Scientist: The nanobody covers a surface of strands, loops and helical residues on an RNA-binding S4 domain-containing protein from Mesoaciditogaceae.

The target is: MRLDKFLKISGIIRRRTVSQEVIELGGVTKDGRTLKPSYEVKVGDLLTVRMKNETVQIKITAIPLGNVRGSYFEIVSQKANGGELD

The starting nanobody is: QVQLVESGGGLVQPGGSLRLSCAASGFEIQLYYMGWYRQAPGKQRELVARFAVAGEPKYADSVKGRFTISGDNAKNTVYLQMNSLKPEDTAVYYCNARDRFPFFGGKGDNYWGQGTQVTVSS

A model of the two together, with the target as the first chain:
Amino acid sequence: MRLDKFLKISGIIRRRTVSQEVIELGGVTKDGRTLKPSYEVKVGDLLTVRMKNETVQIKITAIPLGNVRGSYFEIVSQKANGGELD
Amino acid sequence: QVQLVESGGGLVQPGGSLRLSCAASGFEIQLYYMGWYRQAPGKQRELVARFAVAGEPKYADSVKGRFTISGDNAKNTVYLQMNSLKPEDTAVYYCNARDRFPFFGGKGDNYWGQGTQVTVSS
């Protein structure tokens, strides 16, 4: 499954156009490498996602079969981006 | 079908302990700021504790060191461990879920449970 679709289906970035924009701006990395929107997500991937207010590290636990919402990742760490969360 | 169901309230003596549970359905708690609020009679609802999965919890000053918020992603449930309870902790306790990433999905969701009564009395 494409990374941009994965982020939408998983609920992390609920709008596909926003998901594509965040990824294209270098907002998602694996092992320090910037990923493309077309990156094929795999179970066990450890991805760093930079959001407006926080950066989260997620571990992929399952790949969605179609557009079914469910539990597909686990947030394993979090860091505030220059300010207090709240 | 979003639902938050609190449980674990009751009557307890000063110095006692209670553990509140908030079972969530219709969403994943790791995508939300999860919180406990309380409202005593004649008072406004106030924040007790708030956390996000993998983040640092925040507490009201009046409960720091006595209360602990935690979550279990597998059960989609949030807990409030309340120790060293005082009469001033008497209130209805409400679970709250607030969208963690609102800028990527529009306006943030904000959900409330029905509340569970905690009474601390001799």
């Amino acid at each position: 499954m494409r990374l941009d679709k994965f982020l939408k289906i998983s609920g992390i970035i609920r709008r596909r156009t926003v998901s594509q924009e965040v990824i294209e701006l270098g907002g998602v990395t694996k092992d320090g490498r910037t990923l493309k929107p077309s990156y094929e997500v795999k179970v066990g991937d450890l991805l760093t996602v930079r959001m407006k207010n926080e950066t989260v590290q997620i571990k992929i636990t399952a790949i969605p079969l179609g557009n079914v919402r469910g539990s597909y990742f686990e947030i394993v760490s979090q860091k505030a981006n220059g300010g207090e969360l709240d | 079908q979003v639902q938050l169901v609190e449980s674990g309230g009751g009557l307890v003596q000063p110095g006692g302990s209670l553990r509140l549970s908030c079972a969530a359905s219709g969403f994943e708690i790791q995508l939300y700021y999860m919180g406990w609020y309380r409202q005593a009679p004649g008072k406004q609802r106030e924040l007790v504790a708030r956390f996000a999965v993998a983040g640092e919890p925040k507490y009201a000053d009046s409960v720091k060191g006595r209360f602990t918020i935690s979550g279990d992603n597998a059960k989609n449930t949030v807990y409030l461990q309340m120790n060293s309870l005082k009469p001033e902790d008497t209130a209805v306790y409400y679970c709250n879920a607030r969208d963690r990433f609102p800028f990527f999905g529009g306006k943030g969701d904000n959900y409330w449970g029905q509340g569970t009564q905690v009474t601390v009395s001799s």

How should I read the results?

Colleague: All structures and outcomes are computed, with each effect coming from a comparison of predicted interfaces, and nothing is measured. Numbering is sequential along each chain. Each design is compared with the parent sequence, the best one so far.

Scientist: In CDR3, binder R100 packs against target E54 and forms a salt bridge with it. What does R100I do?

Colleague: It is predicted to destabilize the complex, and no reliable binding arrangement emerges. Isoleucine probably cannot compensate for the lost charge pair.

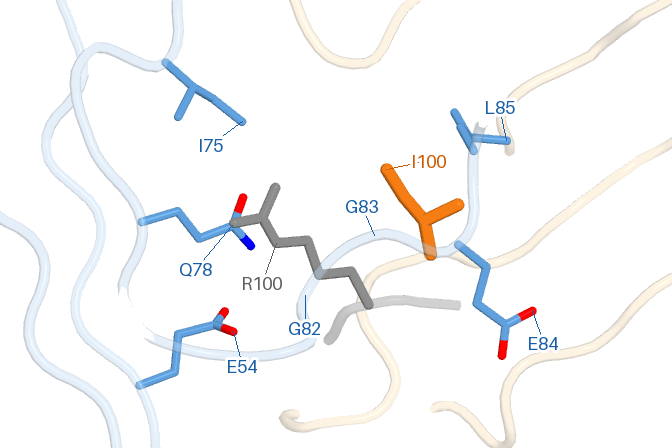
R100I is shown near target E54, I75 and Q78, with the old side chain gray, the new one orange and target residues blue. Each close-up shows one of several predicted models, with close polar atoms joined by dashes; only those that persist from model to model count as bonds in the text.

Scientist: Binder L31, in CDR1, rests on target G11, I12 and F73. What about L31Y?

Colleague: Predicted affinity falls, and the nanobody's placement becomes uncertain. The site may be too snug for a ring carrying a hydroxyl.

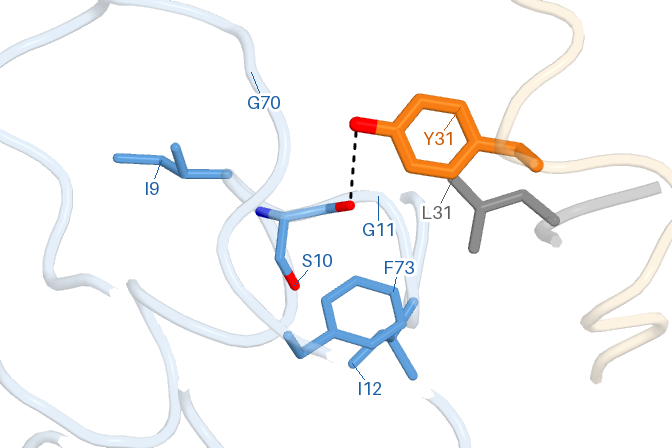
L31Y is shown with target G11, I12 and F73.

Scientist: And R100F, putting a ring in place of the arginine paired with target E54?

Colleague: It comes out behind in the prediction, without a dependable pose. Phenylalanine offers packing surface but no charge, which is probably what the glutamate needs.

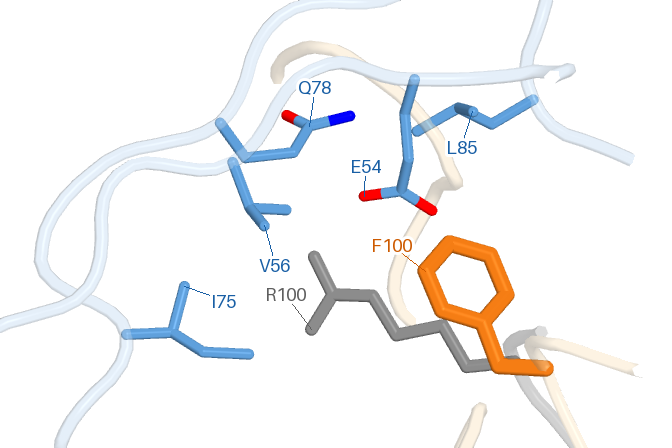
R100F is laid onto the earlier design's pose near target E54, V56 and I75.

Scientist: L31S/Y33R changes both the leucine on target G11, I12 and F73 and the CDR1 tyrosine that hydrogen-bonds to target E54. How does it fare?

Colleague: The pair is predicted to be deleterious and leaves the docking unresolved. Serine gives up nonpolar surface, but either substitution could be responsible.

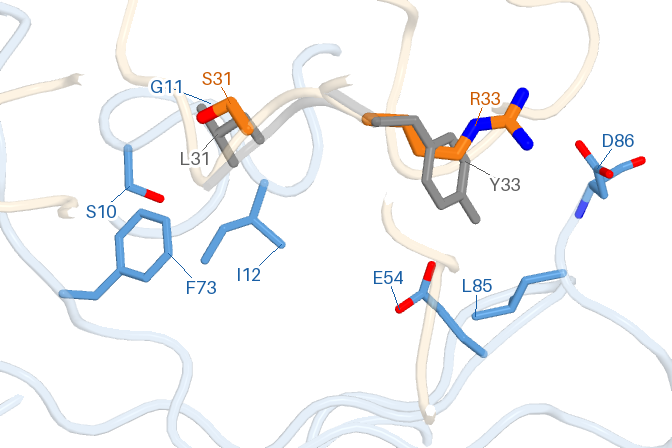
L31S/Y33R is laid onto the earlier design's pose near target I12, E54 and F73.

Scientist: Binder D99, in CDR3, forms a salt bridge with target R14. What happens with D99F?

Colleague: It is predicted to destabilize the complex, and no trustworthy pose results. A large nonpolar ring may fit poorly where a small polar side chain sat.

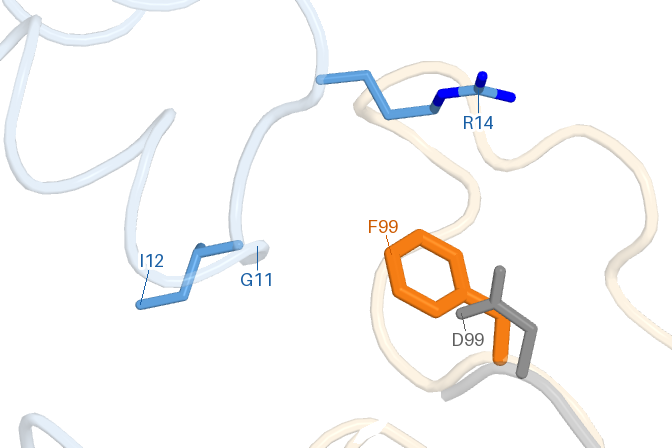
D99F is shown with target G11, I12 and R14.

Scientist: What about M34L in CDR1, where the methionine makes no consistent contact with the target?

Colleague: Predicted affinity rises, so L34 enters the parent sequence. Leucine makes no consistent contact either, so the interface doesn't explain the gain. It might support the loop from within.

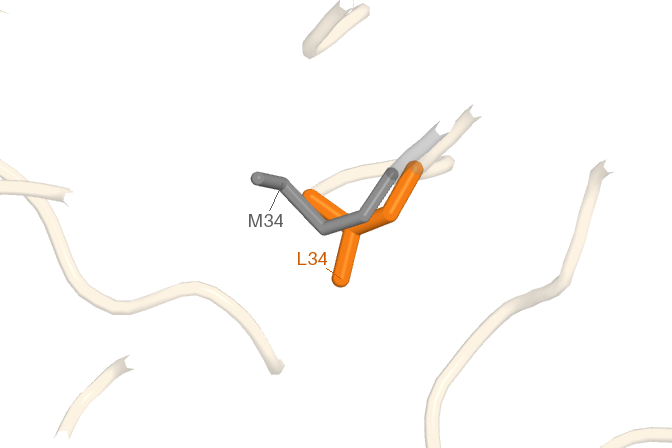
M34L is shown with no target residue close enough to draw.

Scientist: Binder D109, in CDR3, also forms a salt bridge with target R14. What does D109W do?

Colleague: It comes out behind in the prediction. Tryptophan only grazes R14, while binder Y33 gains packing against target E54. That addition apparently doesn't repay the lost charge pair.

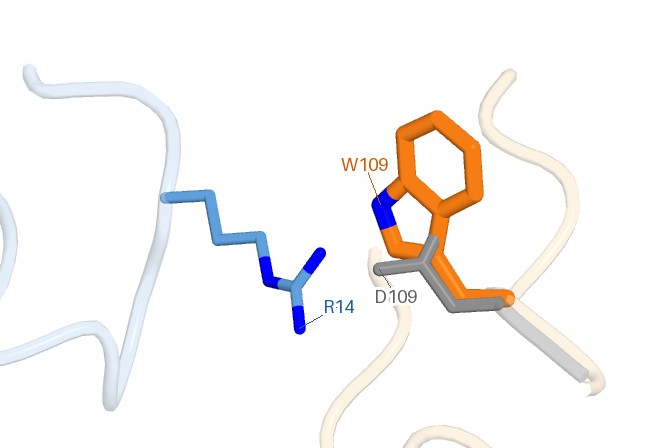
D109W is shown with target R14.

Scientist: How about R100Y, offering a hydroxyl where arginine bridges to target E54?

Colleague: It is predicted to be strongly deleterious, with no settled binding mode. Isoleucine, phenylalanine and tyrosine all lack the positive charge, which suggests that it matters here.

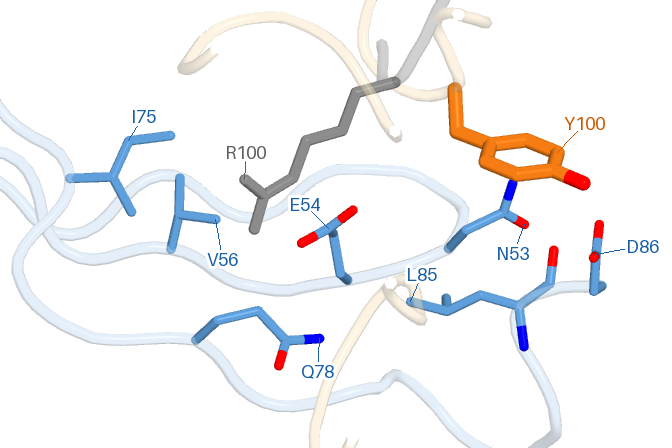
R100Y is laid onto the earlier design's pose near target E54, V56 and I75.

Scientist: And L31T, at the leucine against target G11, I12 and F73?

Colleague: Predicted affinity falls sharply, and the pose is in doubt. Threonine is shorter, more polar and branched near the backbone, so it probably covers this patch poorly.

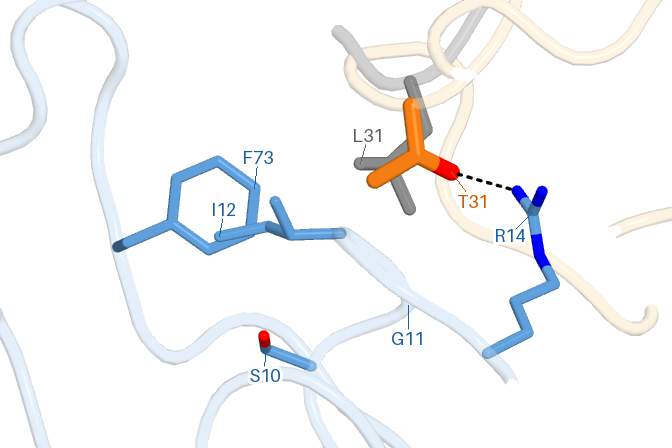
L31T is shown with target G11, I12 and F73.

Scientist: Binder G55, in CDR2, just brushes target Q78, and G106, in CDR3, has no lasting contact. What does G55A/G106E do?

Colleague: It is predicted to stabilize the complex, and both substitutions are carried forward. A55 packs against Q78, and E106 forms a salt bridge with target R15. Both contacts plausibly help, and replacing glycines may stiffen the loops, but the credit can't be divided.

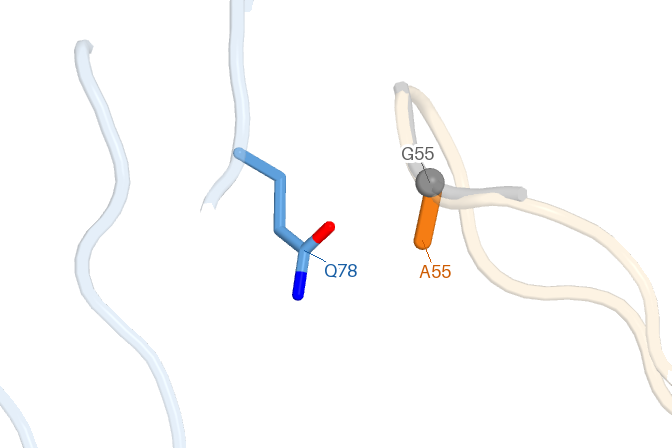
G55A is shown with target Q78.

Scientist: E28R/D99A alters a CDR1 glutamate lying against target S71 and an aspartate paired with target R14. What is the result?

Colleague: It comes out behind in the prediction. Neither new residue keeps a steady contact, and binder Q30 loses its hydrogen bond to the backbone of target I75. Any of these losses could contribute.

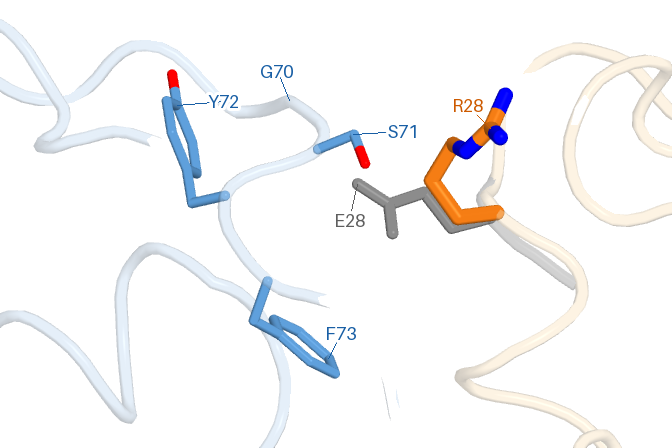
E28R is shown with target S71, Y72 and F73.

Scientist: What about D99N alone, turning that acidic partner of target R14 into an amide?

Colleague: It is predicted to be neutral, so the parent sequence keeps D99. Asparagine hardly reaches R14, and the bridge from binder E106 to target R15 disappears too. The charge at 99 therefore seems dispensable, and phenylalanine's problem is more likely bulk or lack of polarity.

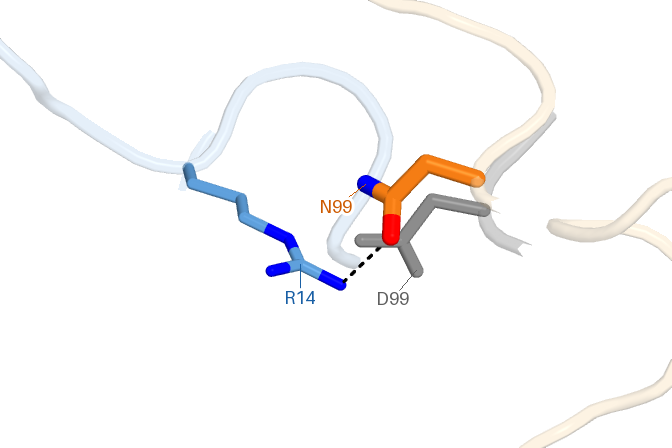
D99N is shown with target R14.

Scientist: L31N puts an amide of about leucine's size against target G11, I12 and F73. How does that go?

Colleague: It is predicted to destabilize the complex severely, leaving no credible pose. Together with the tyrosine and threonine results, this suggests the site wants both leucine's shape and its nonpolar character.

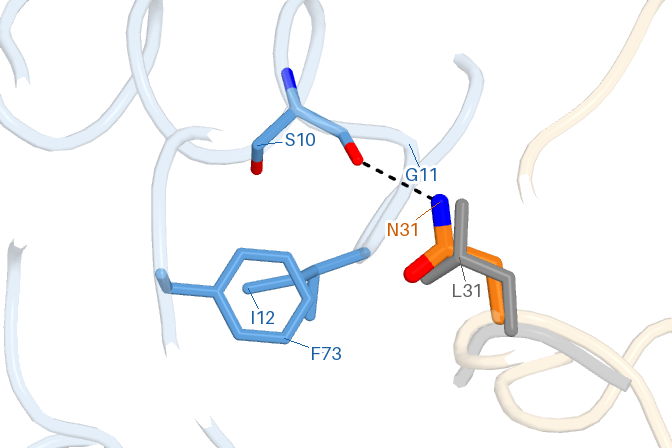
L31N is shown with target G11, I12 and F73.

Scientist: Binder F104, in CDR3, lies against target V18. What does F104K do?

Colleague: Predicted affinity is about unchanged, and the parent sequence stays as it is. Lysine holds no steady contact, so the ring's packing seems to contribute little.

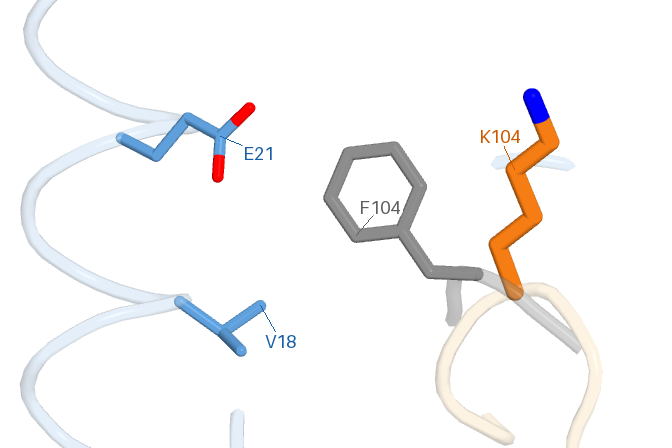
F104K is shown with target V18 and E21.

Scientist: And A54T/F104L, changing the CDR2 alanine on target S77 along with that phenylalanine on target V18?

Colleague: It comes out far behind in the prediction, and the nanobody can't be placed reliably. Since 104 tolerates lysine, threonine crowding the target strand is the likelier cause, though neither substitution appears alone.

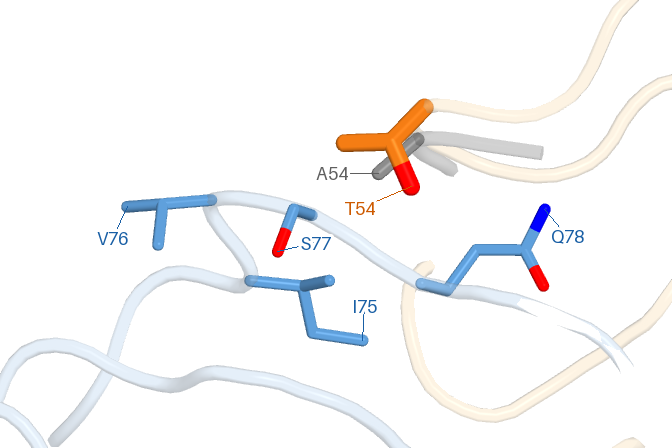
A54T is shown with target I75, V76, S77 and Q78.

Scientist: In the parent sequence, CDR3 residue F103 packs against target V18 and V22. What about F103I?

Colleague: It is predicted to be beneficial and is kept. Isoleucine retains only the V18 contact, so added packing doesn't explain the gain. A smaller side chain may let the loop settle more comfortably.

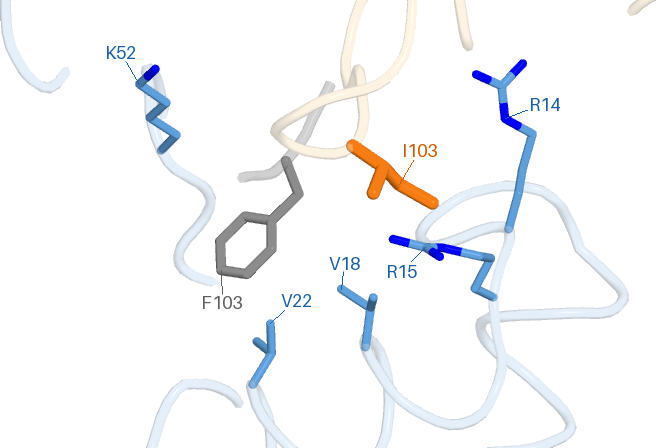
F103I is shown with target R15, V18 and V22.

Scientist: Binder Y33 hydrogen-bonds to target E54 and packs against target L85. What does Y33V do?

Colleague: Predicted affinity rises, and V33 joins the parent sequence. Valine gives up both contacts and only skims target D86. Removing the ring may make room for the target's C-terminal tail, but the contacts alone don't account for the result.

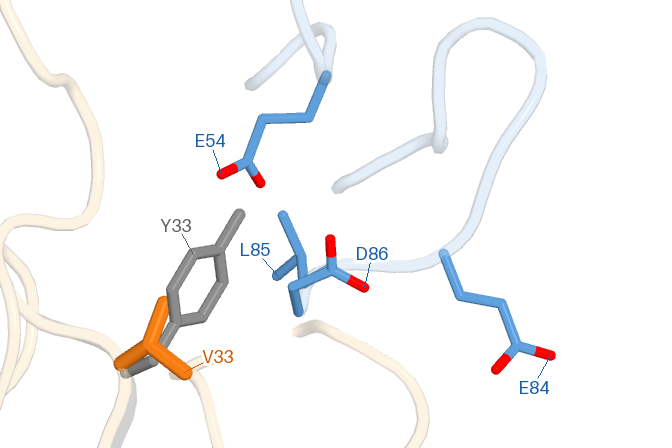
Y33V is shown with target E54, L85 and D86.

Scientist: Which design is best overall?

Colleague: The one carrying Y33V/M34L/G55A/F103I/G106E. It comes out far ahead of the start in the prediction, with a confidently modelled interface. There, binder I103 lies against target R15, binder Y32 hydrogen-bonds to target R14, and binder R98 hydrogen-bonds to the backbone of target D86.

Its sequence is: QVQLVESGGGLVQPGGSLRLSCAASGFEIQLYVLGWYRQAPGKQRELVARFAVAAEPKYADSVKGRFTISGDNAKNTVYLQMNSLKPEDTAVYYCNARDRFPIFGEKGDNYWGQGTQVTVSS

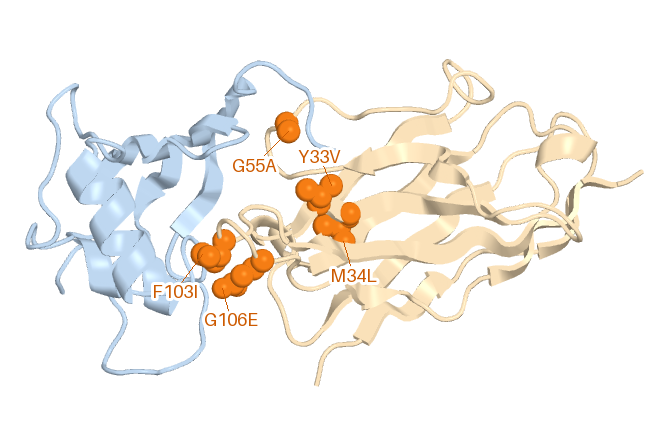
The final complex is shown with the target pale blue, the binder pale orange and the side chains that differ from the start as orange spheres.

Scientist: So what does this target want from a binder?

Colleague: The predictions favor leucine at binder position 31, against target G11, I12 and F73, and arginine at 100, paired with target E54. They also favor aspartate at 109 for target R14 and a small polar residue at 99. Glutamate at 106, facing target R15, is favored together with alanine at 55, against target Q78. Binder Q30 bonds to the backbone of target F73 and I75, and binder F101 packs on target I12, M51, E54 and V56, although neither is varied here.

Aliphatic side chains are preferred to the starting residues at 33, 34 and 103, while 104 tolerates lysine. The predictions argue against polar or bulky replacements at 31, uncharged residues at 100, large rings at 99 or 109 and, more tentatively, enlarging the alanine at 54.